Interviewer: A tryptophan on one of its helices marks the site on our target, an adenylyltransferase AadA C-terminal domain-containing protein from Actinomycetes.

The target sequence is: MLITMVLMGGSSVFGPAAGEVLEPVPREDLRAALLDGVPGLLGEVETDTRNVLLTFARIWSTLVTGRIWSKDEAASWALARLPVEHRAVLVRARSIYLGLEDERWDDLQDAVWEHVGYVRRQIQAVSGSGVGYSG

The starting binder, a nanobody numbered sequentially along its chain, is: QVQLVESGGGLVQAGGSLRLSCAASRSVSRFYAVGWYRQAPGKQRELVADILGKNNTNYADSVKGRFTIARDNAKNTAYLQMNSLKPEDTAVYYCNAVIKLDGYLDLWGQGTQVTVSS

The two are predicted to dock like this:
């Protein structure tokens, strides 16, 4: 599914024409909501691995592109940009999500954490979350 | 409330060493992620080093081989050992950690100044 439709909402009111339905630049409220979800994802890496990987892909793609992506579309977007060593766990997460593979993460936790670390650092770099102050 | 408190910054000559510490102000269950960032005047804050999960570490290229990040969950403390310091390492250094109390918190310290004189 294309993510472009979310943008019928408020973030497109001051930007692209109403008919475009695109959100090329996320609003500050959307960015804050996406970033607020990252700590909880880090706590669930080992217990909800598939969902964590796909949600990181959605956060990353939305922050970079300003568009809302389905989990499948966000995974495809991320796979095109990831270093080869970080792709395999996301390929698996996508395959499990699509019903093509049974859920299994035995002995992959190191690779999962390497992937999560990489994507989190990309999110921090593009969002500016590492430059802000939070109390 | 919980805070991250940095210490160990200061003035040092090029080639010297400093060890930064980042301690949670109260006991926490564990650091899910911890990292050191730095910001020089007029520049964006940049990642220096982080640890995620069990022992997944990463370093900025500019500090590899010179800096070492460590975590001591029993003391609720993270460390950054900085060796072979250069004037370009001059910055305010910030600790960041993700912890769990009632919910997950992403906390930043107030920063500690590191100044490396030539």
């Amino acid at each position: 599914m294309l993510i472009t439709m979310v943008l019928m909402g408020g973030s497109s009111v001051f930007g692209p024409a109403a008919g475009e339905v695109l959100e090329p630049v996320p609003r500050e409220d959307l960015r804050a909501a996406l970033l607020d979800g990252v700590p909880g994802l880090l706590g669930e890496v080992e217990t909800d691995t598939r969902n964590v990987l796909l949600t990181f892909a959605r956060i990353w793609s939305t922050l970079v592109t300003g568009r809302i992506w389905s989990k499948d579309e966000a995974a495809s977007w991320a796979l095109a940009r990831l270093p080869v060593e970080h792709r395999a766990v996301l390929v698996r997460a996508r395959s499990i999500y699509l019903g093509l593979e049974d859920e299994r993460w035995d002995d992959l936790q190191d690779a999962v954490w390497e992937h999560v670390g990489y994507v989190r650092r990309q999110i921090q770099a593009v969002s500016g979350s590492g430059v802000g102050y939070s109390g | 409330q919980v805070q991250l408190v940095e210490s160990g910054g200061g003035l040092v000559q090029a080639g010297g060493s400093l060890r930064l510490s980042c301690a949670a102000s109260r006991s926490v269950s564990r650091f899910y992620a911890v990292g050191w960032y730095r910001q020089a005047p007029g520049k964006q804050r940049e990642l220096v080093a982080d640890i995620l999960g069990k022992n997944n570490t990463n370093y900025a290229d500019s500090v590899k081989g010179r800096f070492t990040i460590a975590r001591d969950n029993a003391k609720n403390t993270a460390y950054l050992q900085m060796n072979s310091l250069k004037p370009e390492d001059t910055a305010v250094y910030y600790c960041n950690a993700v912890i769990k109390l009632d919910g997950y918190l992403d906390l930043w310290g107030q920063g500690t100044q590191v100044t490396v004189s030539s």

How do they meet?

Designer: The binder's CDR2 lies against that tryptophan, Trp113. CDR1 and CDR3 cover the target's helix from Pro39 to Gly43, while framework residues reach its Arg121, Gln124 and a nearby loop. All structures and outcomes here are model predictions, untested by experiment.

Interviewer: Substitutions are always in the binder, and the reference is the best design so far. Imagine Gly53→Ser/Asn96→Pro. Gly53 in CDR2 grazes the target's Trp113, and Asn96 in CDR3 hydrogen-bonds to its Arg120. How would affinity compare?

Designer: Predicted affinity is far lower, with no reliable placement on the target. Proline cannot make that hydrogen bond and may distort the base of CDR3, though serine could share the blame.

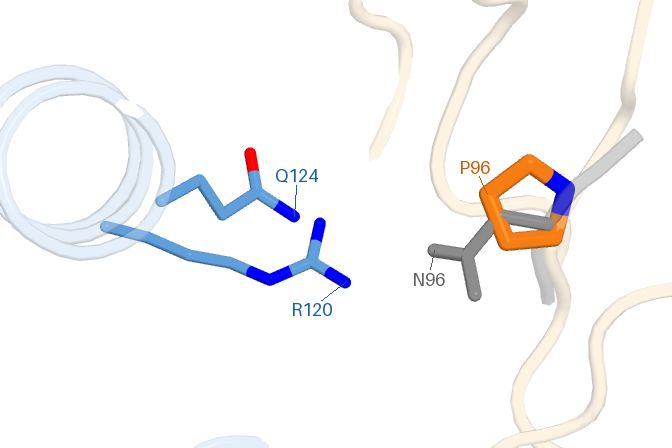
Asn96→Pro overlaid on the reference pose near Arg120 and Gln124, with the old side chain gray, the new one orange and target residues blue. Each close-up shows one of several predicted models, with close polar atoms joined by dashes; the text follows the consensus of the predictions, so the two can differ.

Interviewer: Asn58 in CDR2 rests on the target's Arg121, and Asp106 in CDR3 brushes its Pro39 and Arg120. Is Asn58→Ser/Asp106→His expected to increase affinity?

Designer: No, a large decrease is expected. The binder docks differently, with Ser58 hardly in contact and His106 against the target's Gly43. Removing an acid near the arginines may contribute.

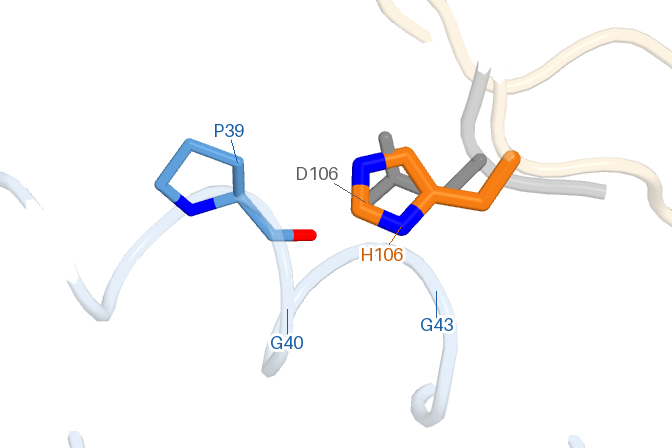
Asp106→His in the mutant's pose, with target Pro39, Gly40 and Gly43.

Interviewer: Asn56 in CDR2 sits against the target's Trp113 and Glu114. Is binding better after Asn56→Thr, or not?

Designer: Better, by prediction, so this becomes the reference. Threonine touches the same two residues, and its methyl group may suit the indole ring better than an amide does.

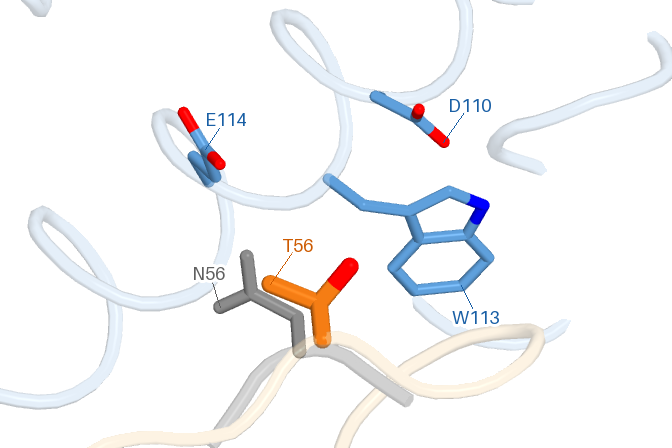
Asn56→Thr beside target Asp110, Trp113 and Glu114.

Interviewer: Tell me whether Asn55→Asp/Asn58→Tyr affects binding. Asn55 in CDR2 has no lasting contact, and Asn58 meets the target's Arg121.

Designer: It doesn't appear to in the model, so the reference stays. Asp55 remains free and Tyr58 lies on Arg121. The pose shifts, with the binder's Asp50 switching its salt bridge from Arg121 to Arg120 and its Asp106 losing one to Arg120. Gains and losses may cancel.

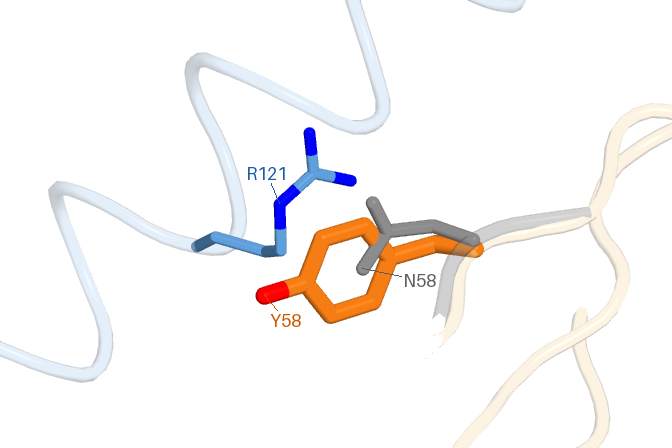
Asn58→Tyr beside target Arg121.

Interviewer: Asp50 in CDR2 forms a salt bridge with the target's Arg121, and Tyr104 in CDR3 covers its Pro39, Gly40 and Gly43. Is Asp50→Pro/Tyr104→Phe a gain, a loss or neutral?

Designer: A large predicted loss, with no convincing pose. Phenylalanine keeps the ring, so I suspect the proline, which removes the charge and could disrupt a strand.

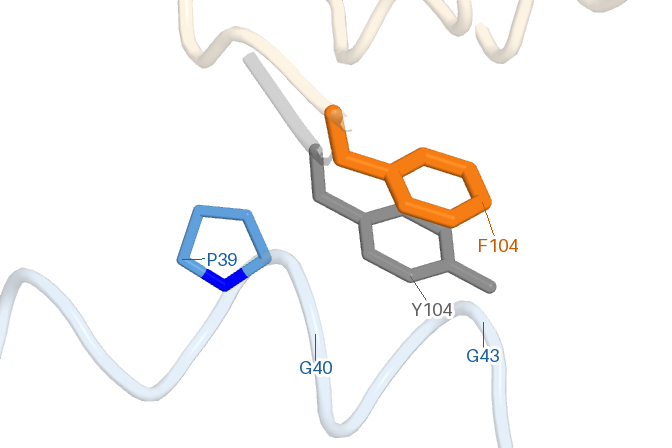
Tyr104→Phe overlaid on the reference pose, with target Pro39, Gly40 and Gly43.

Interviewer: Lys54 in CDR2 has no consistent partner. How would affinity compare with only Lys54→Arg?

Designer: Predicted affinity is roughly unchanged, and we keep lysine. Arginine finds no steady partner either, which probably explains it.

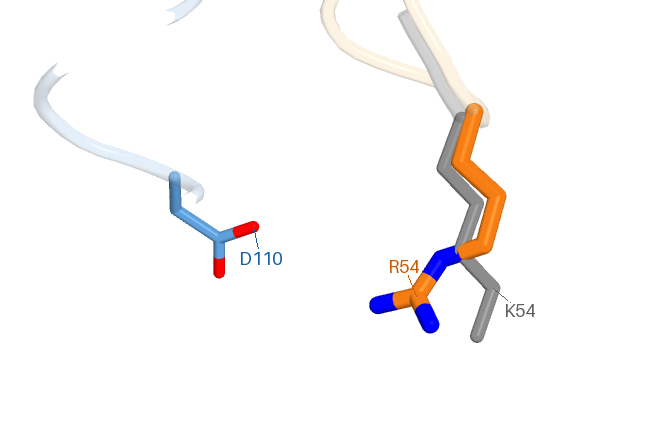
Lys54→Arg near target Asp110.

Interviewer: Asp50 and Asn58 both contact the target's Arg121. Should Asp50→Ile/Asn58→Leu raise affinity?

Designer: No, a decrease is expected. The pose shifts, leaving Ile50 just skimming the target's Arg120 and Leu58 on its Glu114. New contacts elsewhere apparently fail to compensate for the missing salt bridge, although the two substitutions aren't separated.

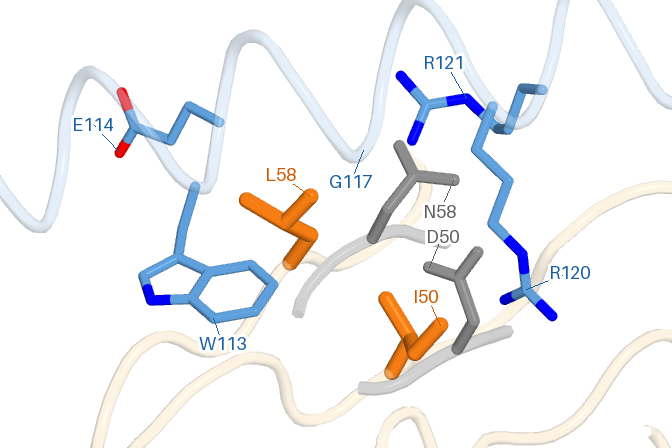
Asp50→Ile/Asn58→Leu with target Trp113, Glu114, Gly117, Arg120 and Arg121.

Interviewer: In CDR2, Leu52 lies on the target's Trp113 and Gly117, and Gly53 only grazes Trp113. Does Leu52→Tyr/Gly53→Pro bind better?

Designer: Yes, it is predicted to, and both go into the reference. Tyr52 keeps those contacts and adds packing and a hydrogen bond to the target's Arg120. Pro53 settles against Trp113 and may stiffen the loop. Elsewhere, the binder's Lys54 reaches Trp113, its Tyr32 meets the target's Leu42, and its Arg30 pairs with the target's Glu46. Fuller coverage of the tryptophan probably helps, but neither substitution can take sole credit.

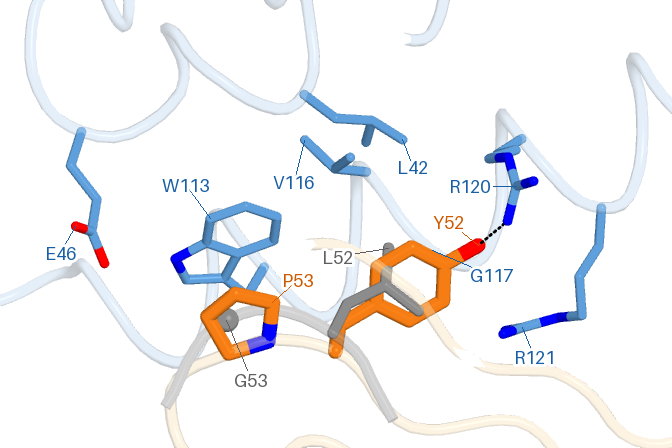
Leu52→Tyr/Gly53→Pro with target residues including Trp113, Gly117 and Arg120.

Interviewer: Tyr32 in CDR1 contacts the target's Leu42 and Gly43, and Tyr104 covers its Pro39, Gly40 and Gly43. Does Tyr32→Gln/Tyr104→Ile affect binding?

Designer: It seems to: modelled binding weakens sharply. The binder slides, taking Gln32 to the target's Trp113 and Ile104 to its Gly43, Glu46 and Trp113. Glycines leave a helix surface flat, and a branched side chain may fit there less well than a ring.

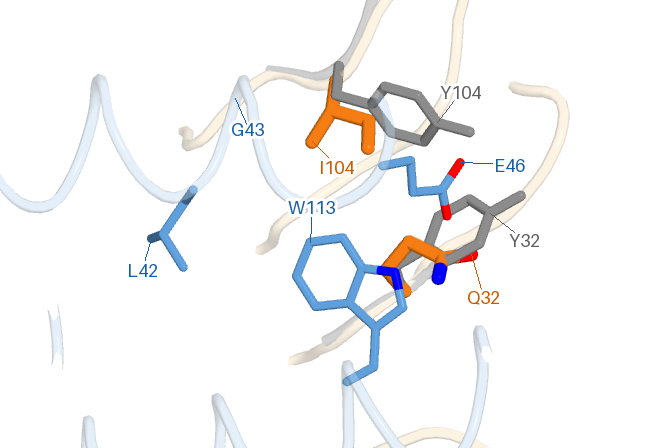
Tyr32→Gln/Tyr104→Ile in the mutant's pose, with target Leu42, Gly43, Glu46 and Trp113.

Interviewer: Tyr52 spans the target's Trp113, Gly117 and Arg120, while Tyr104 lies on that glycine patch. How would you label Tyr52→Ser/Tyr104→Lys?

Designer: A heavy predicted loss, and the model cannot dock it with confidence. Serine is probably too short to span those residues, and lysine offers no flat face. Either could be responsible.

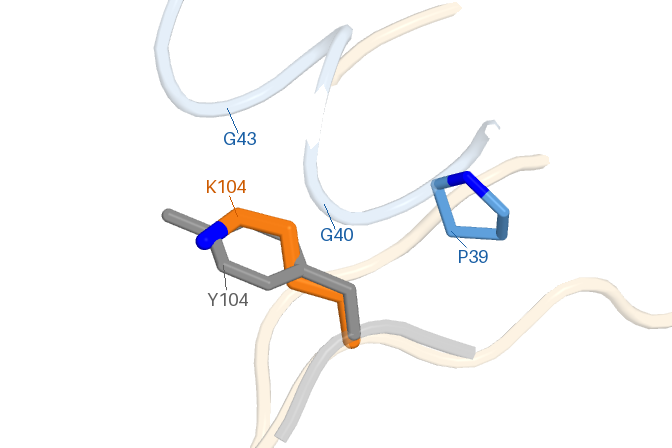
Tyr104→Lys overlaid on the reference pose, with target Pro39, Gly40 and Gly43.

Interviewer: Asp106 now has a salt bridge to the target's Arg120. Imagine only Asp106→Glu. How does affinity compare?

Designer: It is predicted to be much lower. Glu106 keeps the bridge and adds contact with the target's Pro39 and Leu42, but the pose shifts. The binder's Tyr32 leaves Leu42 and Gly43, and its Arg30 loses the target's Glu46. One extra methylene may be enough to upset the fit.

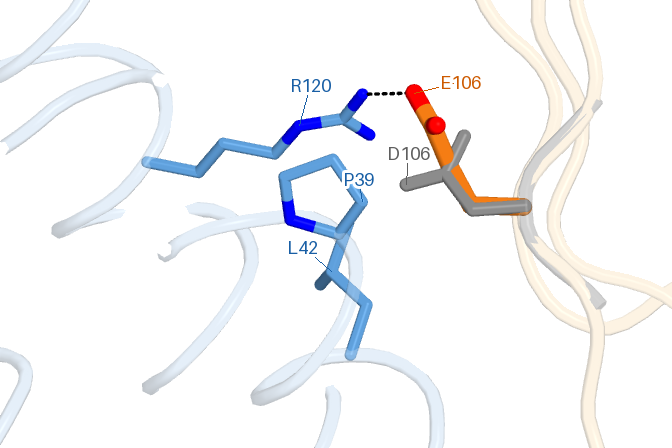
Asp106→Glu in the mutant's pose, with target Pro39, Leu42 and Arg120.

Interviewer: In this reference, Lys54 leans on the target's Trp113. Is Lys54→Arg expected to increase affinity here?

Designer: No, a steep decrease is expected. Arg54 moves to the target's Asp110 and Glu114, and the binder shifts, its Tyr32 abandoning the target's Leu42 and Gly43 for Trp113. This substitution was neutral earlier, so its effect seems to depend on its neighbours.

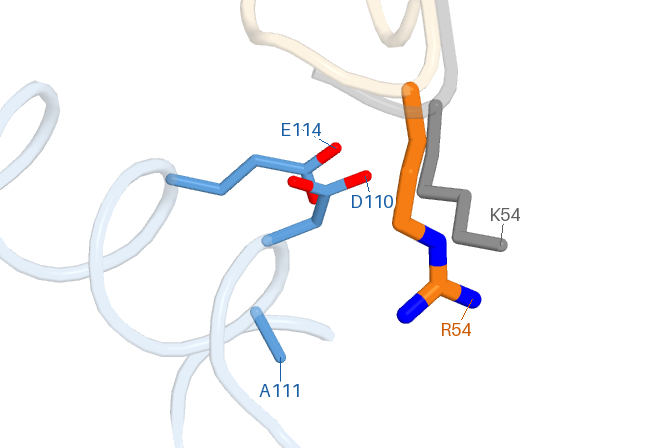
Lys54→Arg in the mutant's pose, with target Asp110, Ala111 and Glu114.

Interviewer: Back to Tyr104, over the target's Pro39, Gly40 and Gly43. Is binding better after Tyr104→Trp?

Designer: Not better; it is predicted to be about the same, and tyrosine stays. Tryptophan covers the same three residues, suggesting that either broad ring serves.

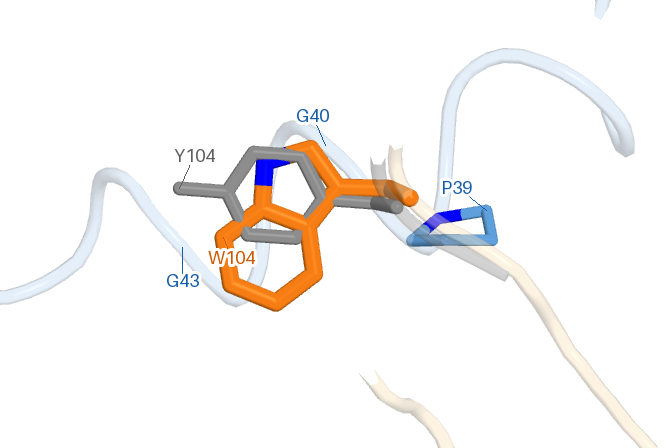
Tyr104→Trp against target Pro39, Gly40 and Gly43.

Interviewer: Leu105 in CDR3 only brushes the target's Pro39. Tell me whether Leu105→Gly affects binding.

Designer: It doesn't appear to in the prediction, and leucine stays. Glycine has no steady contact, but there was probably little to lose.

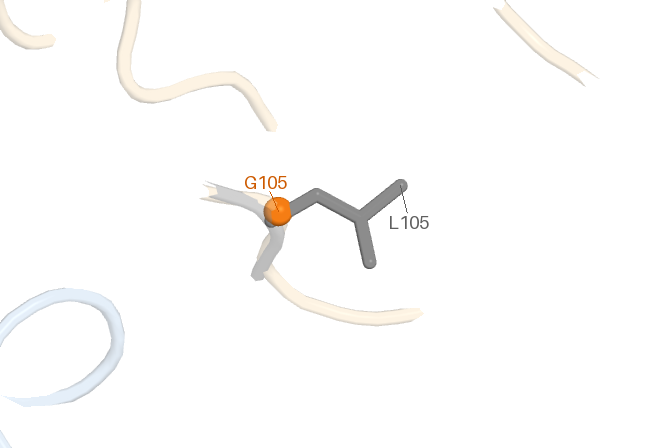
Leu105→Gly, with no target residue close enough to draw.

Interviewer: Asp50 still pairs with the target's Arg121. Label Asp50→Tyr as gain, loss or neutral.

Designer: A large predicted loss, without a dependable pose. This time position 50 changes alone. Tyrosine adds bulk and removes the charge, and since the proline and isoleucine mutants also fare poorly, the acid likely matters.

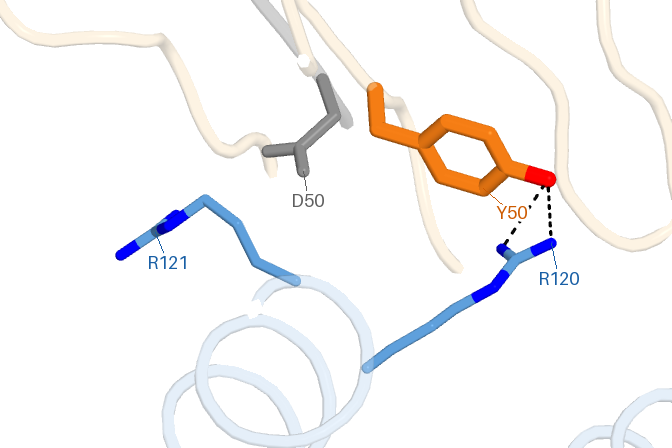
Asp50→Tyr near target Arg120 and Arg121.

Interviewer: Tyr32 touches the target's Leu42 and Gly43, and Lys54 its Trp113. How would Tyr32→Leu/Lys54→Arg compare?

Designer: Predicted affinity is higher, making this the reference. Leu32 keeps the contact with Leu42. Arg54 lies along the target's Gln109, Asp110 and Trp113, forming a salt bridge with Asp110. The binder's Arg30 trades the target's Glu46 for a hydrogen bond to the Gly43 backbone. Arginine alone does badly in the same background, so the smaller leucine may let it engage without displacing the binder. Leucine alone is untested.

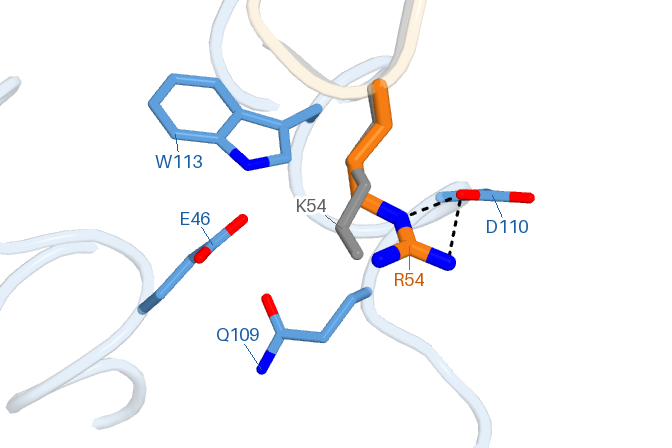
Lys54→Arg with target Glu46, Gln109, Asp110 and Trp113.

Interviewer: Arg54 pairs with the target's Asp110, and Asp106 with its Arg120. Would you expect Arg54→Lys/Asp106→Tyr to increase affinity?

Designer: No, a large decrease is predicted, and no trustworthy pose emerges. Earlier references tolerate lysine, so I suspect tyrosine replacing the short acid, though both salt bridges are at stake.

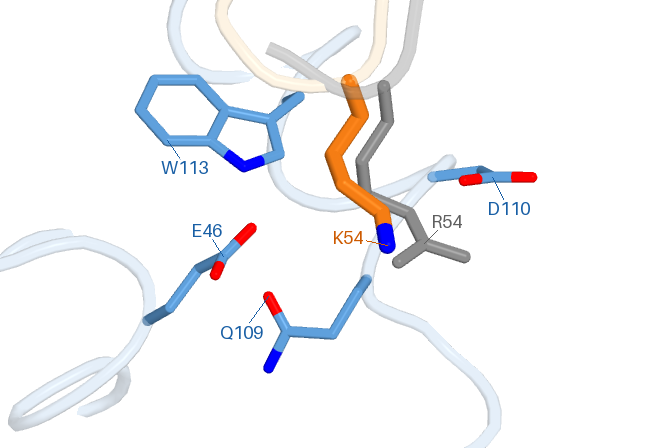
Arg54→Lys overlaid on the reference pose, with target Glu46, Gln109, Asp110 and Trp113.

Interviewer: Arg30 in CDR1 hydrogen-bonds to the backbone of the target's Gly43. Is binding better after Arg30→Val, or not?

Designer: Not better; the prediction is roughly unchanged, so arginine stays. Val30 makes no lasting contact, but the binder's Arg54 gains a salt bridge to the target's Glu46, which may compensate.

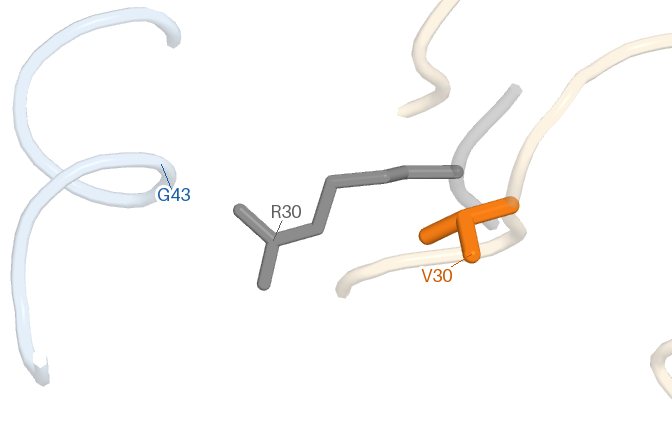
Arg30→Val near target Gly43.

Interviewer: Which design comes out best overall?

Designer: The one carrying Tyr32→Leu/Leu52→Tyr/Gly53→Pro/Lys54→Arg/Asn56→Thr. It has a confidently modelled interface and is predicted to bind far better than the start.

Its sequence is: QVQLVESGGGLVQAGGSLRLSCAASRSVSRFLAVGWYRQAPGKQRELVADIYPRNTTNYADSVKGRFTIARDNAKNTAYLQMNSLKPEDTAVYYCNAVIKLDGYLDLWGQGTQVTVSS

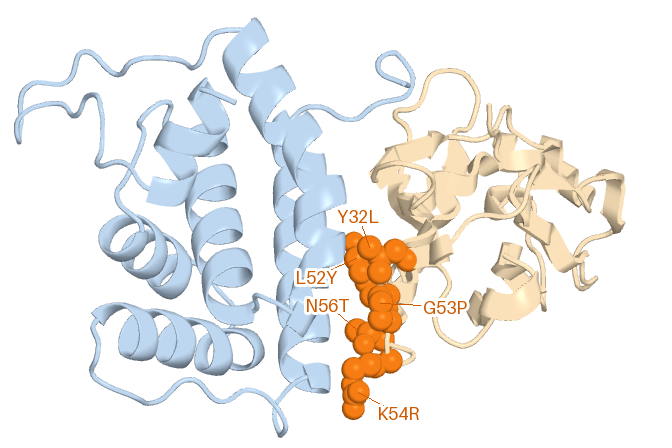
The final complex, with the target pale blue, the binder pale orange and side chains that differ from the start as orange spheres.

Interviewer: So what does this target want from a binder?

Designer: The predictions favor surrounding its Trp113 with the binder's Tyr52, Pro53, Arg54 and Thr56. Tyr52 also hydrogen-bonds to the target's Arg120, and Arg54 pairs with its Asp110, though that arginine is favored only alongside leucine at binder position 32, against the target's Leu42.

They favor short acids at binder positions 50 and 106, facing the target's Arg121 and Arg120, with the binder's Asn96 also bonding to Arg120. The flat patch at the target's Pro39, Gly40 and Gly43 seems to suit tyrosine or tryptophan at binder position 104. Binder positions 30 and 105 look forgiving.

The predictions argue against removing either acid, or even lengthening the one at 106. On the less certain evidence of paired substitutions, they also disfavor proline at 50 or 96, serine at 52 and a non-aromatic side chain at 104.